# Tuning an antibody against a DUF2442 domain

A phenylalanine in one of the target's helices lies where both chains of the starting antibody reach it, near a loop bearing acidic side chains. The target is a DUF2442 domain-containing protein from the Terrabacteria group, and the binder is an Fv. All structures and outcomes here are computed, and none has been tested experimentally.

Target sequence: MERHQLFRVTKFKVVDDYTLRIRFDDGSEQTIDFLPVLYGPVFGPLRDKKLFAQVQLIAYAGCLEWPNGADFDPETLRNWPLYKDAIIANRQMFLEPVI

Starting Fv: VH: EVKLVESGGGLVKLGGSLKLSCAASGFTFSRRVMSWVRQTPEKRLELVAAINSDGSYTYYPDTVKGLFTISRDNAKNTLYLQMSRLKSEDTALYYCTRVEVSLGTKRGMAYWGQGTSVTVSS VL: DIVLTQSTSSLSASLGDRVTITCRASQDINKYLSWYQQRPDGTVKLLIYYASRLESGVPSRFSGSGSGTDYSLTITNLEQEDIATYFCQQMDWNLRATFGGGTKLEIK

Computed backbone of the complex, before any changes:
């Protein structure tokens, strides 16, 4: 069972400092505030608003990627409510965010 | 095609030093998390170092902290492992890996080289 | 450090069989567990991530399950090419990773 690439991001819009509105190939939409999950040595640097705003849609892969190589798989984004609380709870065990 | 080619292994005396290299191609090296994983003669796999895309963060397990240094040259698409004060338990096959980190689901090494052998002798 | 224990170090089975390989974590790892295949020639391939998600290009006869501290890899319809050693692995957000001790699978 492959869950990676089951969904594709088709477009997005920055709607606030760390918030994206994201459309998927099944016609659904998610509006996600990313700030609560921006921690650790890969995702923590995205707390810099200028870096966060440089997110790009990688059209052939259907995913979102930031200049430092951070990404989110489309299934996690599409089903954000299923994952959000677990991701935030895991944050409690991490070192200080990288600034 | 993602390709990782390790070099610099060999026979080294106890207490000696060795620098491993990994030439990377087929992807944007400067955007990827990289690591070194070793396999001991007993066939155990151990992460020995990891480095984020710009080199600002590194991780070492306690077994090699202060002895091994991971570094990268993003202009040359090359990952390095500097090893010092080598011990017999550092004898292993050293793999260069590209680490996949996707927030929420994926954390692992999807791409591995063929490894370079390090033998520490008395 | 999080210790991963694969209680079975060696496993023998016949072609066409179903086998299950287990991995126990010393603490809850929230499904952030991956499975790797190392073939006899030393090549290493990611099979499963997030406990149950199949990596692209991996045959569907491989499956993973588990949560909390207890995880498993199941291989159905064993084929000759499945002769390998299977490792579980966990990795956290700070790039810290540990591997299980491996389970060597032999046919016959």
């Amino acid at each position: 069972m492959e869950r990676h690439q089951l969904f594709r991001v088709t477009k997005f819009k920055v709607v606030d400092d760390y918030t994206l509105r994201i459309r998927f190939d099944d016609g659904s939409e998610q509006t996600i505030d990313f700030l609560p999950v921006l921690y650790g040595p890969v995702f923590g640097p995205l707390r810099d608003k200028k870096l966060f705003a440089q997110v790009q849609l990688i059209a052939y892969a259907g995913c979102l990627e930031w200049p430092n190589g951070a990404d989110f798989d489309p299934e996690t984004l599409r089903n954000w409510p299923l994952y959000k609380d677990a991701i935030i709870a895991n944050r409690q065990m991490f070192l200080e965010p990288v600034i | 095609e993602v390709k990782l080619v390790e070099s610099g292994g060999g026979l080294v005396k106890l207490g000696g030093s060795l620098k491993l290299s990994c030439a990377a191609s087929g992807f944007t090296f400067s955007r990827r998390v990289m690591s070194w994983v070793r396999q001991t003669p007993e066939k155990r796999l151990e992460l020995v170092a990891a480095i984020n895309s710009d080199g600002s963060y590194t991780y070492y397990p306690d077994t090699v902290k202060g002895l091994f240094t991971i570094s990268r040259d993003n202009a040359k698409n090359t990952l390095y492992l500097q090893m010092s004060r080598l011990k017999s338990e550092d004898t292993a096959l050293y793999y260069c890996t590209r680490v996949e980190v996707s927030l929420g689901t994926k954390r692992g090494m999807a791409y591995w080289g063929q490894g370079t052998s390090v033998t520490v002798s008395s | 450090d999080i210790v991963l224990t694969q209680s079975t170090s060696s496993l023998s089975a016949s072609l066409g069989d179903r086998v299950t390989i287990t991995c126990r974590a010393s603490q809850d790892i929230n499904k952030y567990l991956s499975w790797y295949q190392q073939r006899p020639d030393g090549t290493v391939k990611l099979l499963i991530y997030y406990a149950s998600r199949l990596e692209s290009g991996v045959p569907s006869r491989f499956s993973g399950s588990g949560s909390g501290t207890d995880y498993s890899l199941t291989i159905t319809n064993l084929e000759q090419e499945d002769i390998a050693t299977y490792f579980c692995q966990q990795m956290d957000w700070n790039l810290r990773a540990t591997f299980g001790g491996g389970t060597k699978l032999e046919i016959k």

Numbering is sequential along each chain. Antibody residues are marked VH or VL, and each mutant is compared with the template, the best design so far.

## Mutant 1

Problem: VH Arg31 in CDR-H1 forms a salt bridge with target Glu65 and rests on Gly69. VL Gln27 in CDR-L1 grazes target Met93. What does VH Arg31Phe/VL Gln27Tyr do?

Solution: It is predicted to bind worse, and no reliable pose emerges. Losing the salt bridge may matter, but the substitutions cannot be separated.

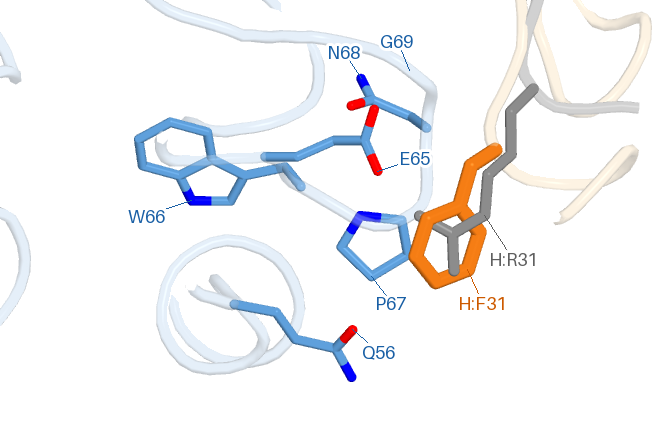
VH Arg31Phe near target Glu65 and Gly69, with the old side chain gray, the new one orange and target residues blue. These views use one predicted model apiece and draw its polar contacts as dashes; the text goes by what most predictions agree on, which may be fewer bonds.

## Mutant 2

Problem: VH Leu103 in CDR-H3 sits against target Val37, Phe43, Phe72 and Ile87. How does VH Arg31Tyr/Leu103Phe fare, with rings replacing this leucine and the arginine paired with target Glu65?

Solution: It is expected to be a weaker binder, again without a dependable pose. Both mutants so far remove VH Arg31, hinting that its charge is useful, though the rigid phenylalanine may also fit poorly.

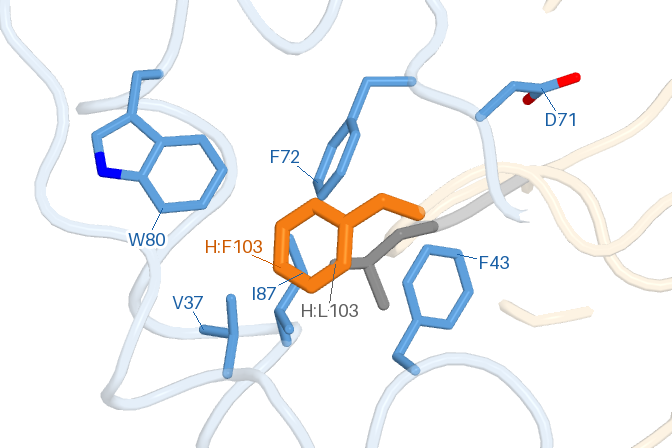
VH Leu103Phe with target Val37, Phe43, Phe72 and Ile87.

## Mutant 3

Problem: VH Arg107 in CDR-H3 has no lasting target contact, and VL Asn94 in CDR-L3 touches target Leu95. What follows from VH Arg107Asn/VL Asn94Tyr?

Solution: The modelled interface improves, and this becomes the template. VL Tyr94 lies against target Gly40, Pro41 and Glu96, while VH Asn107 makes no steady contact. A ring covering the glycine and proline is a plausible gain, although neither substitution is tested alone.

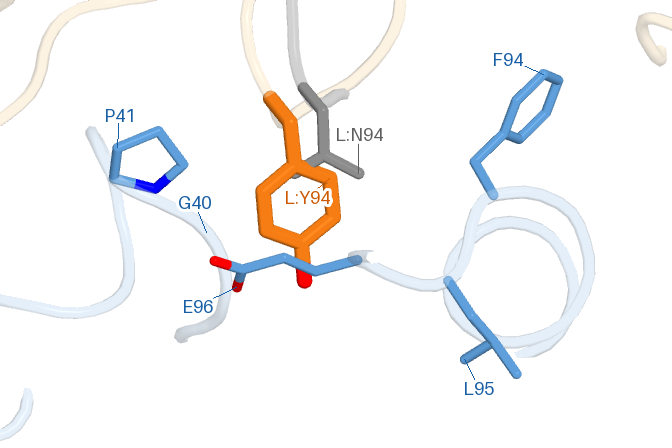
VL Asn94Tyr with target Gly40, Pro41, Leu95 and Glu96.

## Mutant 4

Problem: VH Leu103 occupies the hydrophobic patch around target Phe43, and VL Leu54 in CDR-L2 has no steady contact. What is the effect of VH Leu103Arg/VL Leu54Gly?

Solution: The pair is predicted to strengthen binding and is carried forward. VH Arg103 packs against target Tyr39, Phe43, Phe72 and Ile87, hydrogen-bonds to the side chain and backbone of Tyr39, and makes a backbone-to-backbone bond with Asp71. Its aliphatic stem probably stands in for leucine while its tip reaches polar partners. VL Gly54 only brushes target Met1 and Arg3, and its share is unknown.

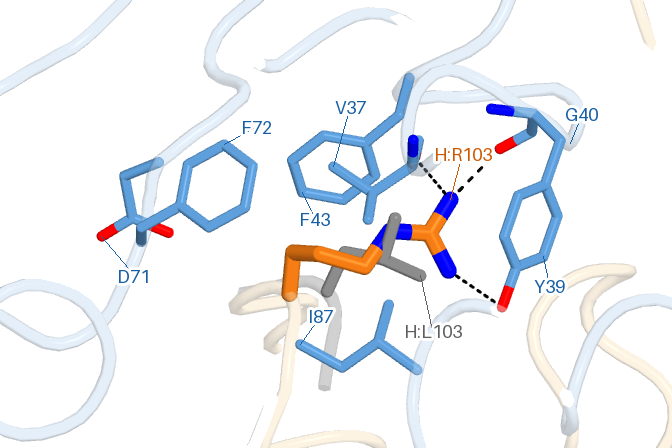
VH Leu103Arg with target Tyr39, Phe43, Asp71, Phe72 and Ile87.

## Mutant 5

Problem: VH Arg103 bonds to target Tyr39, while VL Tyr94 covers target Gly40, Pro41, Glu96 and Pro97 and now hydrogen-bonds to Glu96. What happens on reverting both, with VH Arg103Leu/VL Tyr94Asn?

Solution: The modelled interface deteriorates. VH Leu103 keeps hydrophobic contacts but makes no hydrogen bonds, and VL Asn94 touches only target Phe94. With VH Asn107 and VL Gly54 still present, this suggests that the arginine, the tyrosine or both contribute.

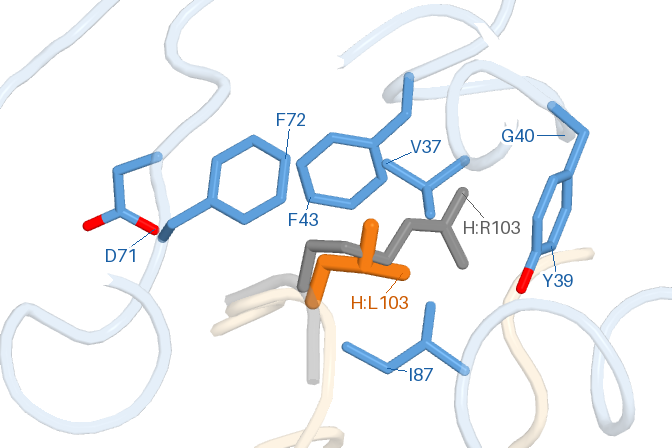
VH Arg103Leu with target Val37, Tyr39, Phe43 and Phe72.

## Mutant 6

Problem: VL Asp92 in CDR-L3 leans on target Phe94. How does VL Asp92Thr compare?

Solution: It is predicted to bind far worse, with no trustworthy pose. That modest contact hardly explains so large an effect. Perhaps aspartate supports a loop shape that a β-branched residue disturbs.

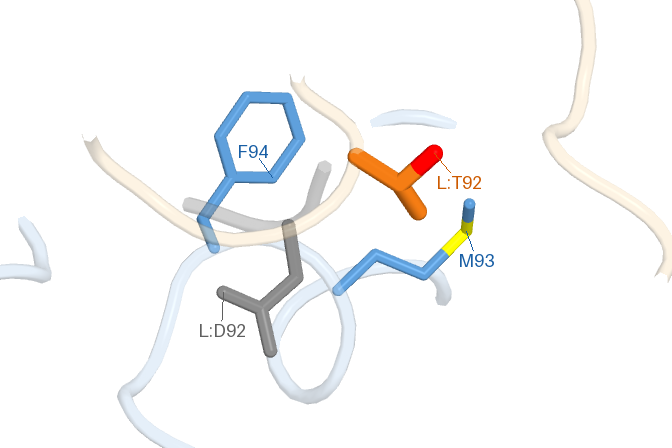
VL Asp92Thr beside target Met93 and Phe94.

## Mutant 7

Problem: VH Asn52 in CDR-H2 hydrogen-bonds to the backbone of target Pro41, and VH Ser102 in CDR-H3 to target Asp71. What comes of VH Asn52Gly/Ser102Ile?

Solution: The result is expected to be a weaker binder. VH Gly52 loses steady contact, and VH Ile102 presses on target Asp71, Phe72 and Asp73 without the hydrogen bond. A nonpolar group probably suits this acidic stretch poorly, though the gap left by glycine could also be responsible.

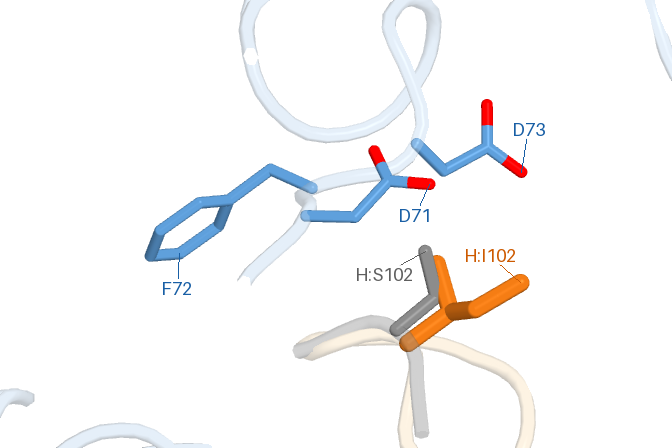
VH Ser102Ile with target Asp71, Phe72 and Asp73.

## Mutant 8

Problem: VH Tyr57 in CDR-H2 rests on target Pro41 and Pro97. What does VH Tyr57Gln change?

Solution: Predicted binding is about the same, and the template stays. VH Gln57 still touches target Pro41, while VL Tyr94 loses its Pro41 contact and its bond to Glu96. The ring at VH position 57 seems dispensable.

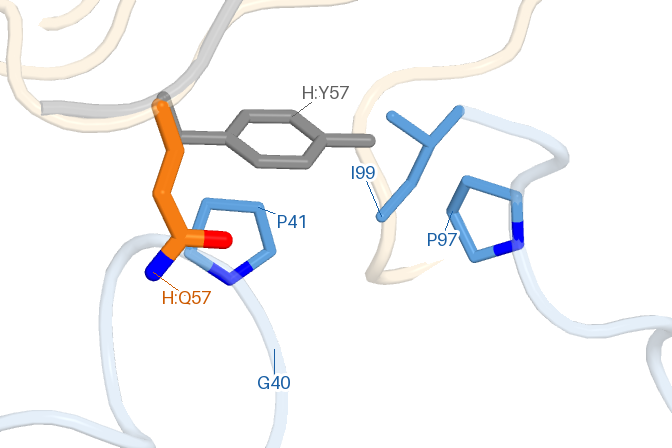
VH Tyr57Gln with target Gly40, Pro41 and Pro97.

## Mutant 9

Problem: VH Arg103 spans the patch from target Tyr39 to Ile87, while nearby VH Thr105 skims target Asp73, Thr76 and Tyr83. What if the arginine moves along CDR-H3, through VH Arg103Ser/Thr105Arg?

Solution: The move is predicted to weaken binding. VH Arg105 gains a salt bridge with target Glu75 and a hydrogen bond to Thr76, but VH Ser103 touches only Phe72. The new polar contacts apparently cannot make up for leaving the patch mostly uncovered.

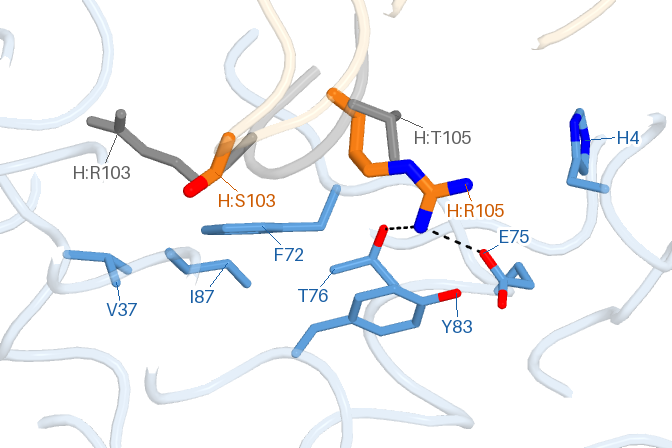
VH Arg103Ser/Thr105Arg with target Phe72, Glu75, Thr76 and Ile87.

## Mutant 10

Problem: VL Arg53 in CDR-L2 forms salt bridges with target Asp73 and Glu75 and hydrogen bonds with His4 and Tyr83. VL Asp92 touches target Phe94. How does VL Arg53Gln/Asp92Val do?

Solution: It is expected to be a much weaker binder and cannot be placed with confidence. Glutamine cannot form those salt bridges, but replacing VL Asp92 was already very costly alone, so the arginine's share is uncertain.

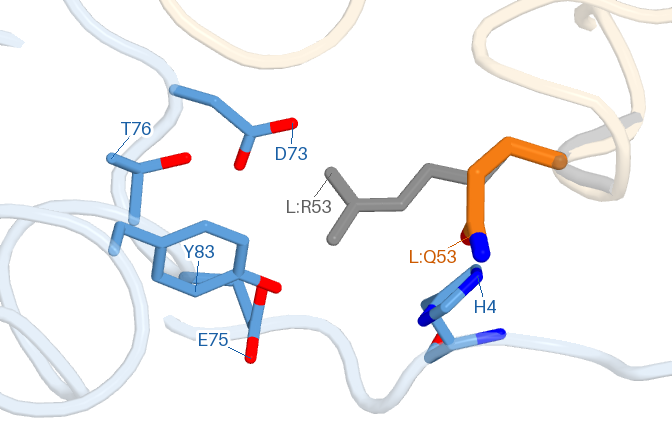
VL Arg53Gln, laid onto the template's pose, with target His4, Asp73, Glu75 and Tyr83.

## Mutant 11

Problem: VH Asn52 donates a hydrogen bond to the backbone of target Pro41. What does VH Asn52Ile do?

Solution: It is predicted to bind better and becomes the template. VH Ile52 packs against target Pro41, although some VL contacts with target Pro41, Met93 and Phe94 drop away. Nonpolar contact with the proline seems worth more than the hydrogen bond, and the earlier glycine offered neither.

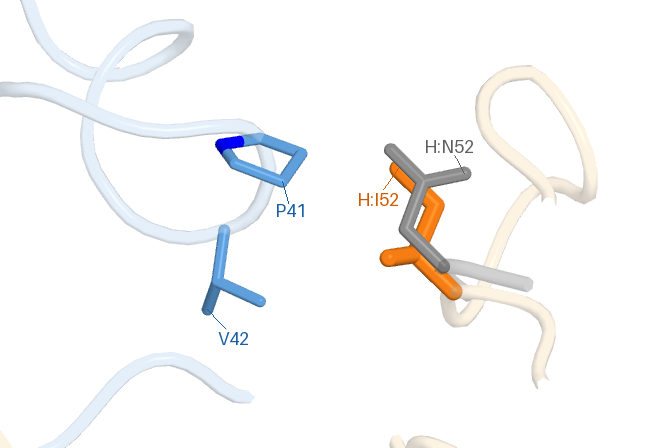
VH Asn52Ile beside target Pro41 and Val42.

## Mutant 12

Problem: VL Arg96 in CDR-L3 hydrogen-bonds to the backbone of target Leu95. What follows from the charge reversal VL Arg96Glu?

Solution: The modelled interface deteriorates. VL Glu96 has no steady target contact. A carboxylate cannot donate a hydrogen bond to a backbone carbonyl, and it may also be repelled by target Glu96.

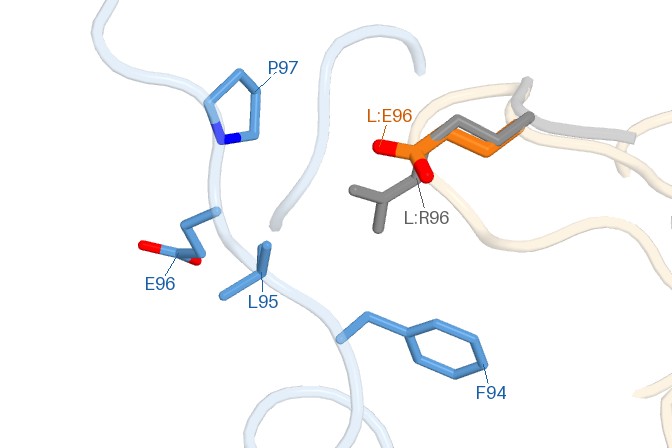
VL Arg96Glu with target Phe94, Leu95, Glu96 and Pro97.

## Mutant 13

Problem: VH Val101 in CDR-H3 lightly touches target Phe43 and Asp71. How does VH Val101Lys fare?

Solution: It is predicted to weaken binding greatly. VH Lys101 merely grazes target Val42, Phe43 and Asp71, forming no salt bridge, and VH Arg31 loses a bond to the backbone of target Trp66. These changes say little about the size of the loss, but an unpaired charge beside hydrophobic residues may be costly.

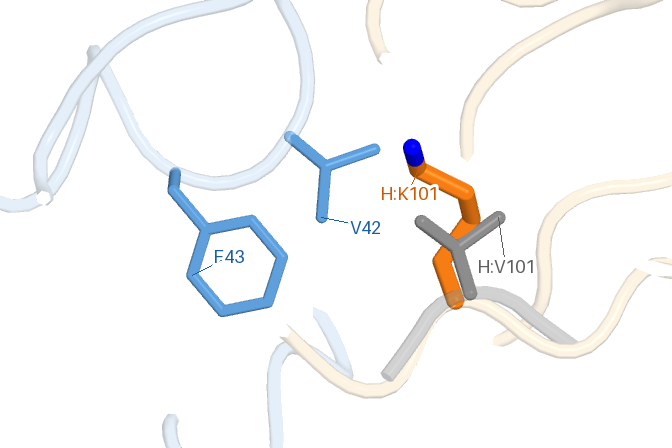
VH Val101Lys next to target Val42 and Phe43.

## Mutant 14

Problem: VH Arg103 now also bonds to the backbone of target Val37, and VL Tyr94 still covers target Gly40, Pro41, Glu96 and Pro97. What does VH Arg103Leu/VL Tyr94Asn do with VH Ile52 present?

Solution: It is again predicted to bind worse. VH Leu103 retains hydrophobic packing and the backbone bond to target Asp71, but not the bonds to Val37 and Tyr39. VL Asn94 bonds only to the backbone of target Phe94. The two larger side chains appear useful as a pair here too.

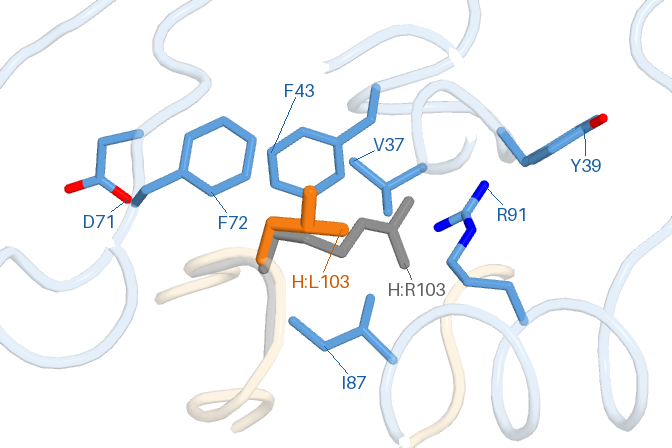
VH Arg103Leu with target Val37, Tyr39, Phe43 and Asp71.

## Mutant 15

Problem: VH Arg32 in CDR-H1 forms a salt bridge with target Glu65, and VL Ser52 in CDR-L2 hydrogen-bonds to target Glu2. What is the effect of VH Arg32Gly/VL Ser52Thr?

Solution: This is expected to be a far weaker binder. VL Thr52 keeps the bond to target Glu2, whereas VH Gly32 has no steady contact. The missing salt bridge, perhaps with a looser loop, is the likelier cause, though it is not isolated.

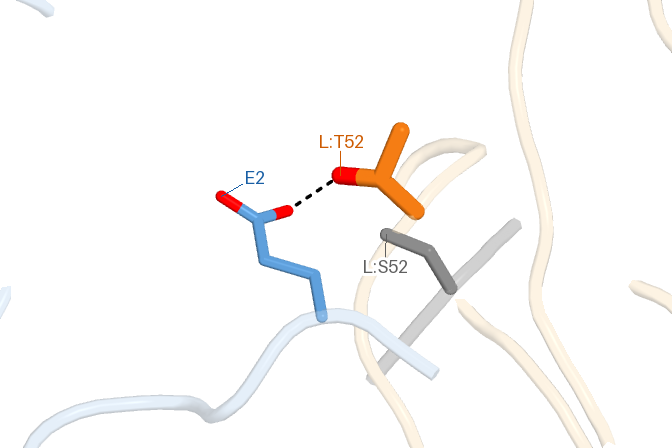
VL Ser52Thr beside target Glu2.

## What the target wants

The best design is mutant 11, which carries VH Asn52Ile/Leu103Arg/Arg107Asn and VL Leu54Gly/Asn94Tyr. It is predicted to bind far better than the starting Fv, with a confidently modelled interface.

Final Fv: VH: EVKLVESGGGLVKLGGSLKLSCAASGFTFSRRVMSWVRQTPEKRLELVAAIISDGSYTYYPDTVKGLFTISRDNAKNTLYLQMSRLKSEDTALYYCTRVEVSRGTKNGMAYWGQGTSVTVSS VL: DIVLTQSTSSLSASLGDRVTITCRASQDINKYLSWYQQRPDGTVKLLIYYASRGESGVPSRFSGSGSGTDYSLTITNLEQEDIATYFCQQMDWYLRATFGGGTKLEIK

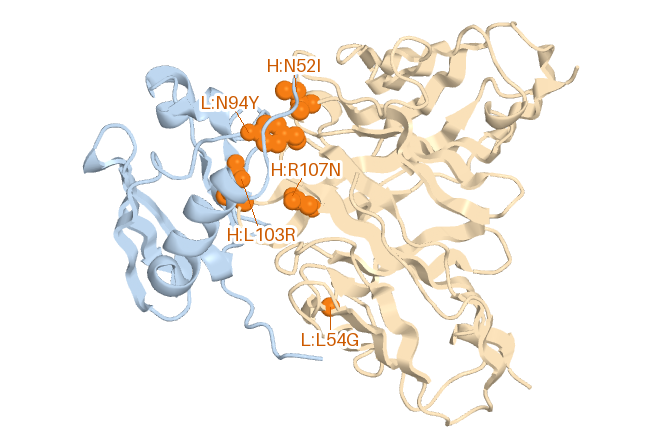
The final complex, with the target pale blue, the binder pale orange and side chains that differ from the start as orange spheres.

The predictions favor a long side chain with a hydrogen-bonding tip at VH position 103, where arginine lies against target Phe43, Phe72 and Ile87 and bonds to Val37 and Tyr39. Around target Pro41 they favor packing, from VH Ile52 and probably VL Tyr94, while VH position 57 accepts tyrosine or glutamine.

Polar partners appear to suit the rest: VH Arg31 and Arg32 for target Glu65, VH Ser102 for target Asp71, and VL Arg53 for target Asp73 and Glu75, though all were changed only alongside other residues. Single substitutions argue most directly against threonine in place of VL Asp92, lysine in place of VH Val101, and glutamate in place of VL Arg96.